The starting design was a 70-residue minibinder with four helices, set against an RNA polymerase sigma factor 70 region 4 type 2 domain-containing protein from Sphingobacteriaceae. All structures and effects described here are model predictions, untested by experiment.

Target sequence: MGTDNDLVEVLSKDWQNIGDKLKERIYKHYWGYLMGVALRYVSDRDTAGMVVNDSFMKIFSNLAAFECADMENFNKLLKGWMAKITARTALNELRKHKNGALRESLTDEHDWRFPVVLQDNLHIENVWDLINNLSPNYRKVFTLYEIEGFNHDEIAELMGISASSSRVYLARAKEKLKMLYRTLMV

Starting binder: MDLSEILDKFIDYDLRDLAVLRVIVDDIEKIKDISPELQEKIDKFKKYYDEELREYLGEEDYRRFRRRRR

In silico complex, binder last:
């Protein structure tokens, strides 16, 4: 029987065309890690389990598109990518909940959520480099608002900031992106 | 880094890159001297981006997203 290292090595050689047997191994190997990610956003264990299962559906649908710029760190980068999908799924679950109930504040422990390394091979362009020039909080608000679809009240709750700060961070992120682009376009 | 060349390649971008490009495109559309060729590429990009975002968010979340951009 292969070890966990065997799975990672097999994946690193070809992750773009995987069969059902390999999907099952991936599910079993990463389930606990992604459960830990989901529990950071949702406290109910049954809900977290549903989030993880939904996340695997998205992971398997998009795994062929995963790009790894640093094969020496393949597992770390893959885990980060999977964690992003799981965090996104958990945040969407929170938004679907009709609740006036409290939420746990997001902590800023997830620098890996927006790592510089993730986009360093964007061969097409400097467009990716622009977002990495934002401060972590500006990048986080931009991502949550423009990509993940959260409104400023939801972002404020998730990040432990005020809604007015979320609006300011978004405006500053956009102004910085525009300024950076105009600098690159002589 | 020619915007026209970037707009020929956006189908290869992930959603983060598309979102950044959308901010840039919205800013550039304020310029009165956009050629018809560049405007056509911008329109194709916006349609593609909206479709990709709708697929990613799902219909309910996409409608919420559009409402708050009013």
């Amino acid at each position: 029987m292969g070890t966990d290292n065997d799975l990672v090595e097999v994946l690193s050689k070809d992750w773009q065309n995987i069969g059902d047997k390999l999907k099952e191994r991936i599910y079993k190997h990463y389930w606990g890690y992604l459960m830990g990610v989901a529990l950071r956003y949702v406290s109910d264990r049954d809900t977290a389990g549903m989030v993880v299962n939904d996340s695997f559906m998205k992971i398997f649908s998009n795994l062929a598109a995963f790009e790894c710029a640093d094969m020496e760190n393949f597992n770390k980068l893959l885990k980060g990518w999977m964690a992003k999908i799981t965090a996104r799924t958990a945040l969407n679950e929170l938004r679907k909940h009709k609740n006036g109930a409290l939420r746990e504040s997001l902590t800023d422990e997830h620098d890996w959520r927006f790592p510089v390394v993730l986009q360093d091979n964007l061969h097409i362009e400097n467009v990716w480099d622009l977002i990495n020039n934002l401060s972590p909080n500006y990048r986080k608000v931009f991502t949550l608002y423009e990509i993940e679809g959260f409104n400023h009240d939801e972002i404020a709750e998730l990040m432990g900031i005020s809604a007015s700060s979320s609006r300011v961070y978004l405006a500053r992120a956009k102004e910085k992106l525009k300024m950076l682009y105009r600098t690159l376009m002589v | 880094m020619d915007l026209s060349e970037i707009l020929d390649k956006f189908i290869d971008y992930d959603l983060r890159d598309l979102a950044v490009l959308r901010v840039i495109v919205d800013d550039i559309e304020k310029i009165k001297d956009i050629s018809p060729e560049l405007q056509e590429k911008i329109d194709k990009f916006k349609k593609y981006y909206d479709e990709e975002l709708r697929e990613y968010l799902g219909e309910e979340d996409y409608r919420r997203f559009r409402r708050r951009r009013r």

The binder's helix 2 laid A19, V20, V23 and I24 along a largely hydrophobic target surface including F142, I147, L177 and Y181. Helix 3 met target I147 and E148, while helix 4 reached target Y145 and E146 and the loop from G149 to N151. Each mutant was built on, and compared with, the best design so far, called the parent sequence.

The first mutant combined V23T, Y49L and D61A, and computed binding went down sharply. Binder V23 had rested against target F142, K174 and K178, whereas Y49 and D61 had made little contact. A hydroxyl at position 23 may have suited that nonpolar patch poorly, but the mutant had no reliable pose, and no swap was tested separately.

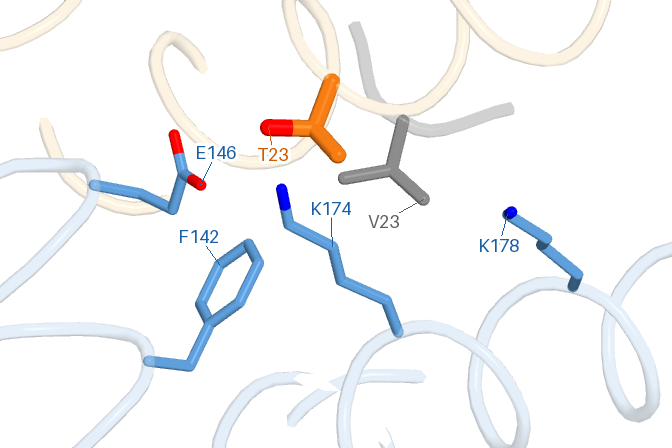
V23T overlaid on the parent pose near target F142, K174 and K178, with the old side chain gray, the new orange and target residues blue. In every panel, a dashed line is a polar contact in that particular model; the text follows the consensus of the predictions, so the two can differ.

D61E alone increased predicted affinity. In helix 4, the aspartate had found no lasting partner, but the glutamate formed a salt bridge with target K84. One extra methylene probably brought the same negative charge within reach of the lysine. This mutant became the parent sequence.

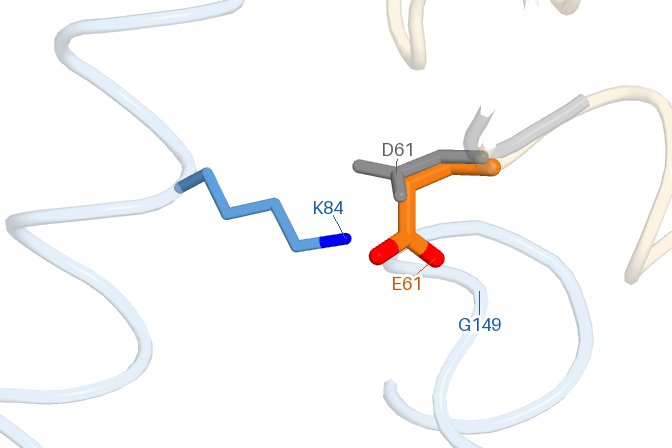
D61E near target K84 and G149, with the old binder overlaid on the new pose.

With D17E, the binder underperformed in silico. This helix 2 residue kept its packing on target W128 and added V127, while neighboring binder R16 lost target I131. The longer side chain may have disturbed the local fit, so an added contact need not be a gain.

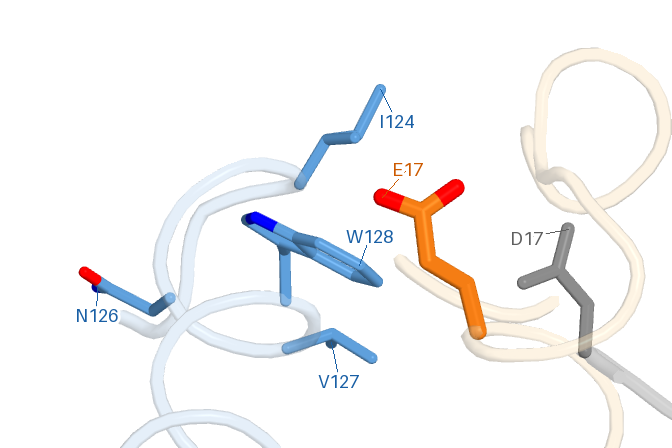
D17E beside target V127 and W128.

Y56H, L57F and F65R together lowered predicted affinity. Binder Y56 had packed on target G80, A83, I147 and E148 and hydrogen-bonded to E148; the smaller histidine only bonded to the backbone of I147. Binder F57 shifted from target E148 to I147 and G149. Binder R65 gained a salt bridge with target E146, but binder R68 loosened its hold on the target loop. Losing the tyrosine's broad ring was one plausible cost among several.

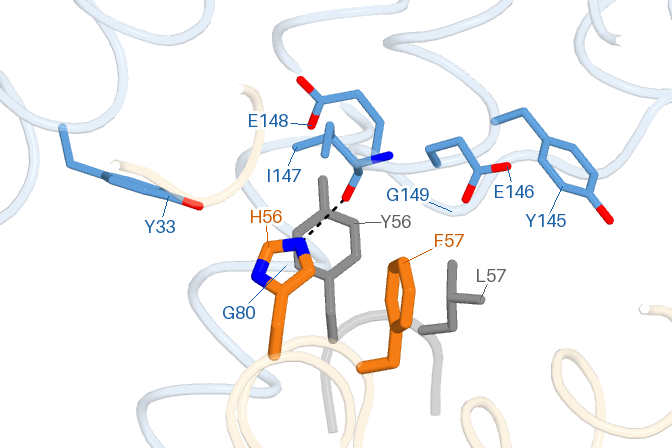
Y56H and L57F near target G80, I147, E148 and G149.

Computed binding went down steeply with L57V. The helix 3 leucine had leaned on target E148, whereas valine only grazed I147 and E148. Valine is shorter and, being branched near the backbone, less comfortable in a helix; either property could have contributed.

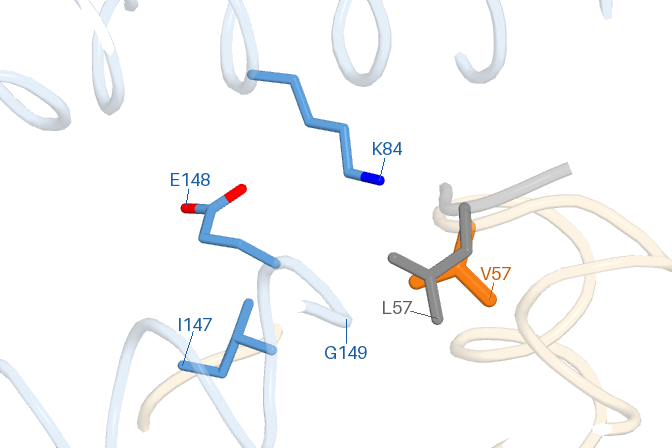
L57V beside target I147 and E148.

A mutant pairing D2S with D17E underperformed in silico. Binder position 2 stayed clear of the target, and E17 packed on target W128 as the aspartate had. Farther away, binder R69 lost its salt bridge with target E146, but the local contacts offered no explanation.

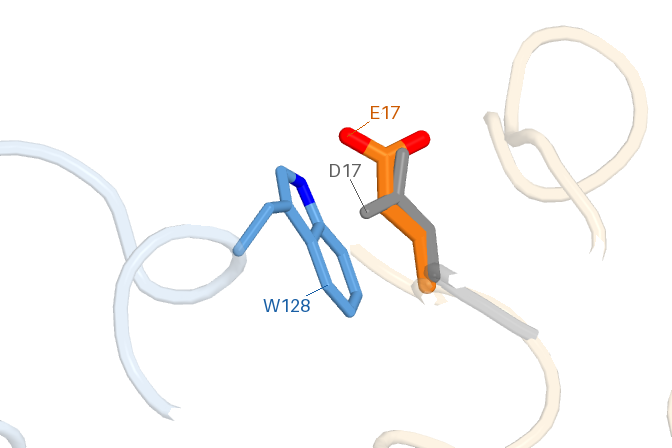
D17E beside target W128, with the old binder overlaid on the new pose.

For D17L with I24K, predicted affinity decreased greatly. The swaps replaced an acid beside target W128 with a hydrophobic residue and put a charge where isoleucine had packed on target Y181. No trustworthy pose emerged, so their separate effects could not be read.

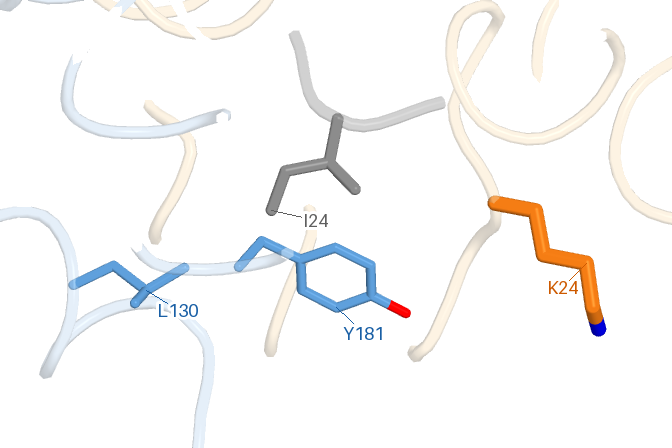
I24K overlaid on the parent pose near target L130 and Y181.

R16P, E55Q and F65Q left computed binding about unchanged. Proline removed a positive charge near target R40 and kept contact with target I147, though not I131. Binder Q55 shed a negative charge near target D70 but only brushed L77. Binder Q65 traded packing on target E146 for a bond to its backbone. Relieved repulsion and lost packing may have canceled out, and the parent sequence stayed.

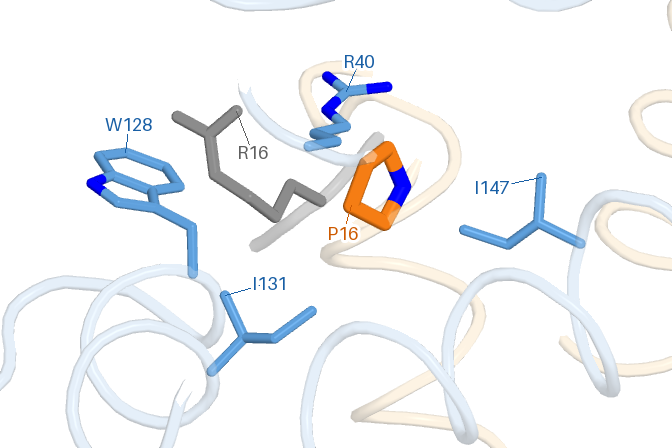
R16P among target R40, I131 and I147.

The mutant carrying F10Y, L21D and R68Y underperformed badly in silico. Binder F10 and L21 had hardly engaged the target, but R68 had hydrogen-bonded to the backbone of target Y145, G149 and F150. Tyrosine cannot match arginine's array of hydrogen-bond donors, although a charge at position 21 might also have upset the binder's fold. The pose was too uncertain to tell.

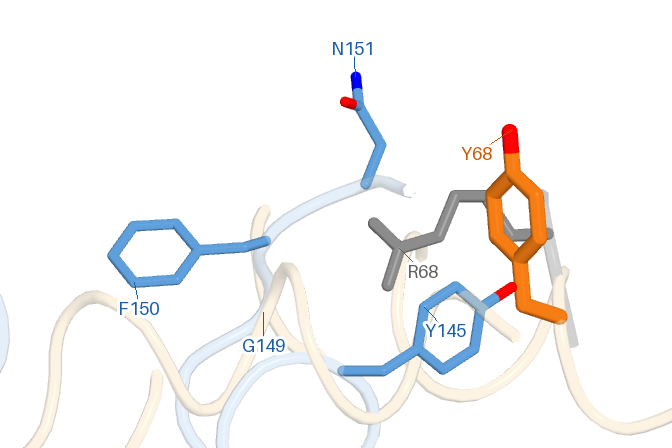
R68Y overlaid on the parent pose near target Y145, G149, F150 and N151.

On its own, D17L sent computed binding far down. Leucine packed on target V127 and W128, while binder R16 left target I131 and touched R40. The contacts did not explain so large a drop, but this swap might have been enough to account for the earlier result with I24K.

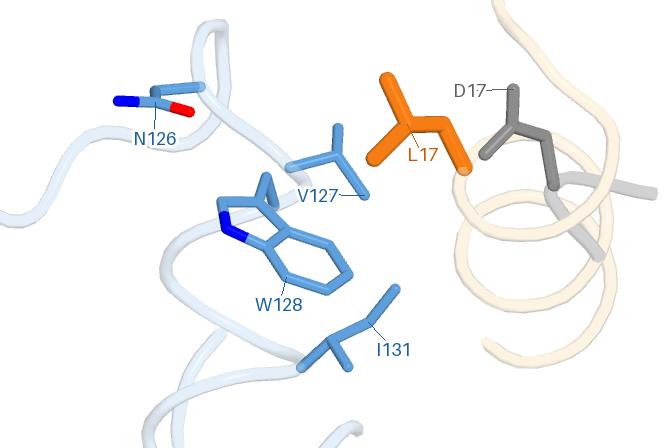
D17L near target V127, W128 and I131.

Predicted affinity held roughly steady with Y13W, I28V and R69E, which were not kept. The tryptophan, in a binder loop, reached target V127. The shorter V28 lost target Y181, and the charge reversal at position 69 removed the salt bridge with target E146. Either these contacts mattered little, or the gain offset the losses.

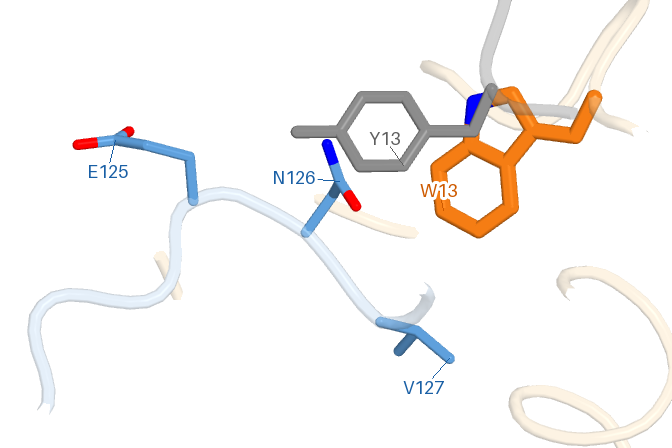
Y13W near target E125, N126 and V127.

Combining L21E, F65Y and R68E brought a large decrease in predicted affinity. Binder L21 had skimmed target V127, and F65 had rested on target E146. Glutamate at position 68 could not donate arginine's hydrogen bonds to the target backbone, making it a likely contributor. Again, though, position 21 had also gained a charge, and no dependable pose was found.

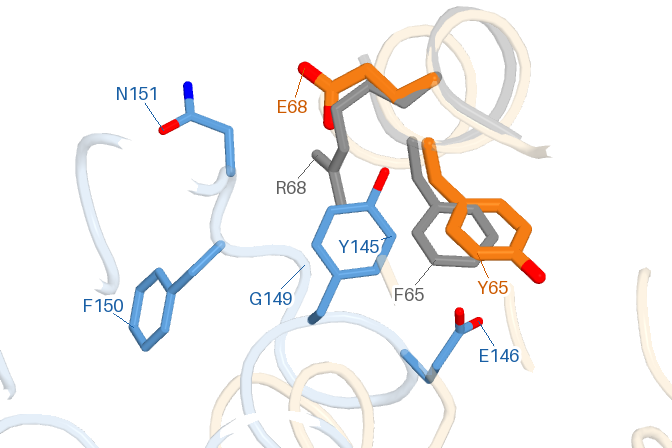
R68E and F65Y overlaid on the parent pose near target Y145, E146 and G149.

R16P with I31T outperformed the parent sequence in silico and replaced it. Binder P16 packed on target R40 and I147, while loop position 31 stayed off the target. Binder Y13 also gained target V127, and binder K30 no longer sat near the like charge of target K178. Proline is tolerated near the start of a helix, and less electrostatic repulsion plausibly helped. However, R16P had appeared in a neutral mutant too, and neither swap was isolated.

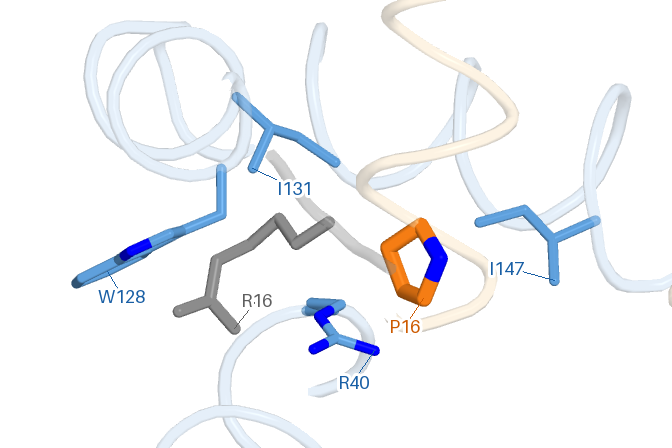
R16P beside target R40 and I147.

Computed binding went down with L21Y, Y48I and R68K. Binder Y21 gained packing on target V127, but I48 lost the tyrosine's hydrogen bond to target K76. Binder K68 still bonded to the backbone of target Y145, though no longer to G149 or F150. This suggested that arginine's forked tip offered something beyond positive charge, although the other swaps clouded the comparison.

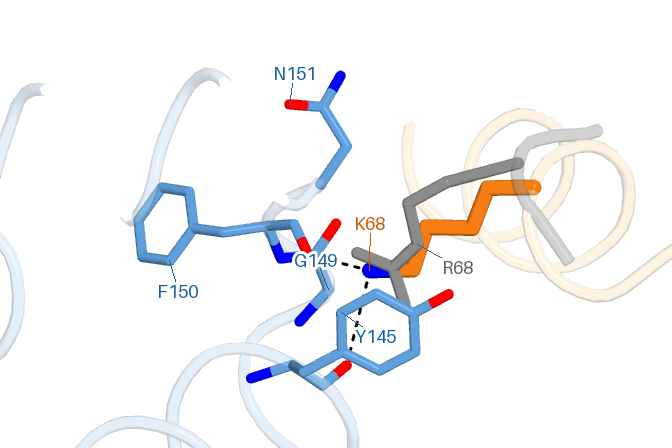
R68K near target Y145, G149 and F150, with the old binder overlaid on the new pose.

D27H, L53E and L57I decreased predicted affinity drastically. Binder D27 had formed a salt bridge with target R182, while L53 and L57 had packed on target I147 and E148, respectively. The swaps removed a complementary charge, put an acid at a hydrophobic contact and introduced valine-like branching at position 57. Without a credible pose, any of these could have been responsible.

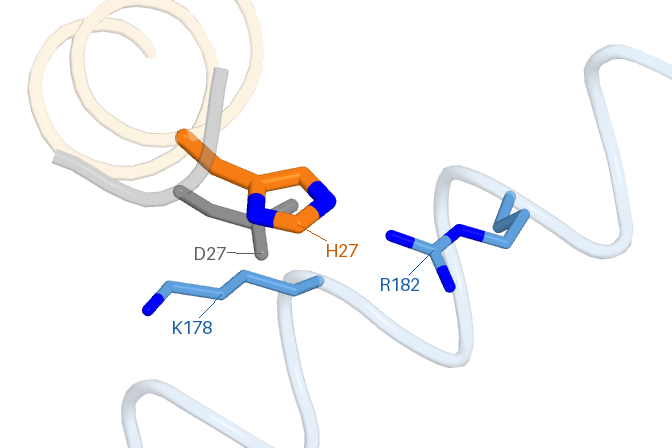
D27H beside target K178 and R182.

With D17E, V20A and E55Q, computed binding went up, and this mutant became the parent sequence. Binder E17 kept only target W128. Binder A20 retained target I131 and L177 but gave up V127, L130 and F142. In helix 3, Q55 packed on target L77, Y56 gained target A83 and I147, and the backbone of L57 bonded to target K84. The smaller alanine may have let the binder settle differently, but no swap could be credited alone. D17E had been unfavorable earlier, so its effect either depended on context or was outweighed.

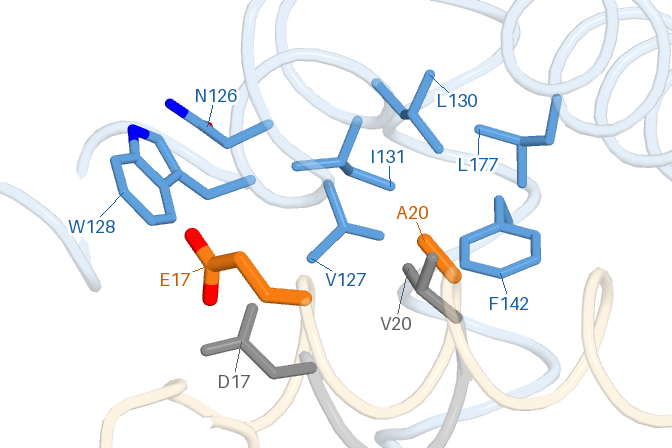
V20A and D17E near target W128, I131, F142 and L177.

F10A with F65Q underperformed in silico. Binder A10 just brushed target W128, while Q65 exchanged packing on target E146 for bonds to the backbone of Y145 and E146 and contact with G149. Since F10 had no stable target contact, it may have been supporting the binder's own core, though the loss of F65's ring could also have mattered.

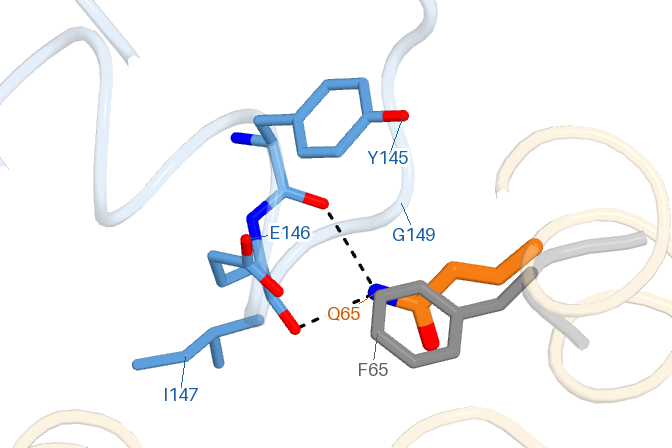
F65Q near target Y145, E146 and G149.

The best design overall carried R16P, D17E, V20A, I31T, E55Q and D61E. It far outperformed the starting design in silico, with a confidently predicted interface.

Final binder: MDLSEILDKFIDYDLPELAALRVIVDDIEKTKDISPELQEKIDKFKKYYDEELRQYLGEEEYRRFRRRRR

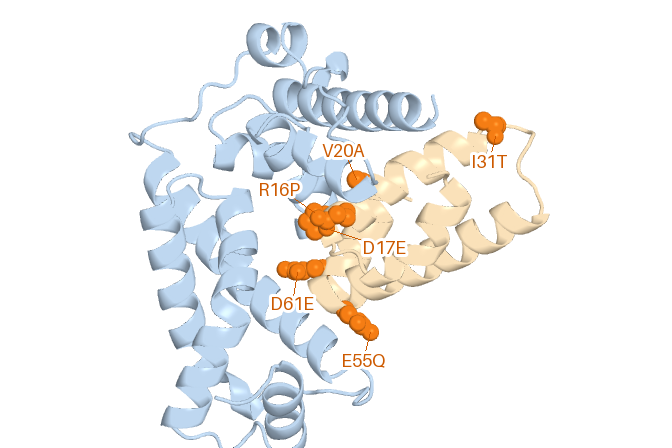
The final complex, with the target pale blue, the binder pale orange and side chains that differ from the start as orange spheres.

Against this target, the predictions favored a nonpolar face on binder helix 2, with A19, A20, V23 and I24 covering target I131, F142, I147, L177 and Y181. Alanine sufficed at position 20, and proline at 16 avoided a positive charge beside target R40. In helix 3, they favored leucines at 53 and 57 and tyrosine at 56, around target I147 and E148. Acids at binder positions 27 and 61 complemented target R182 and K84, respectively, with E61 also reaching R88 in the final design. Arginine at 68 supplied hydrogen bonds to the target backbone at Y145, G149 and F150.

The clearest support from single swaps was for glutamate at 61, and against valine at 57 and leucine at 17. The predictions also discouraged polar or charged residues at 21, 23, 24 and 53, and replacing D27, Y56 or R68, although those lessons came only from combined swaps.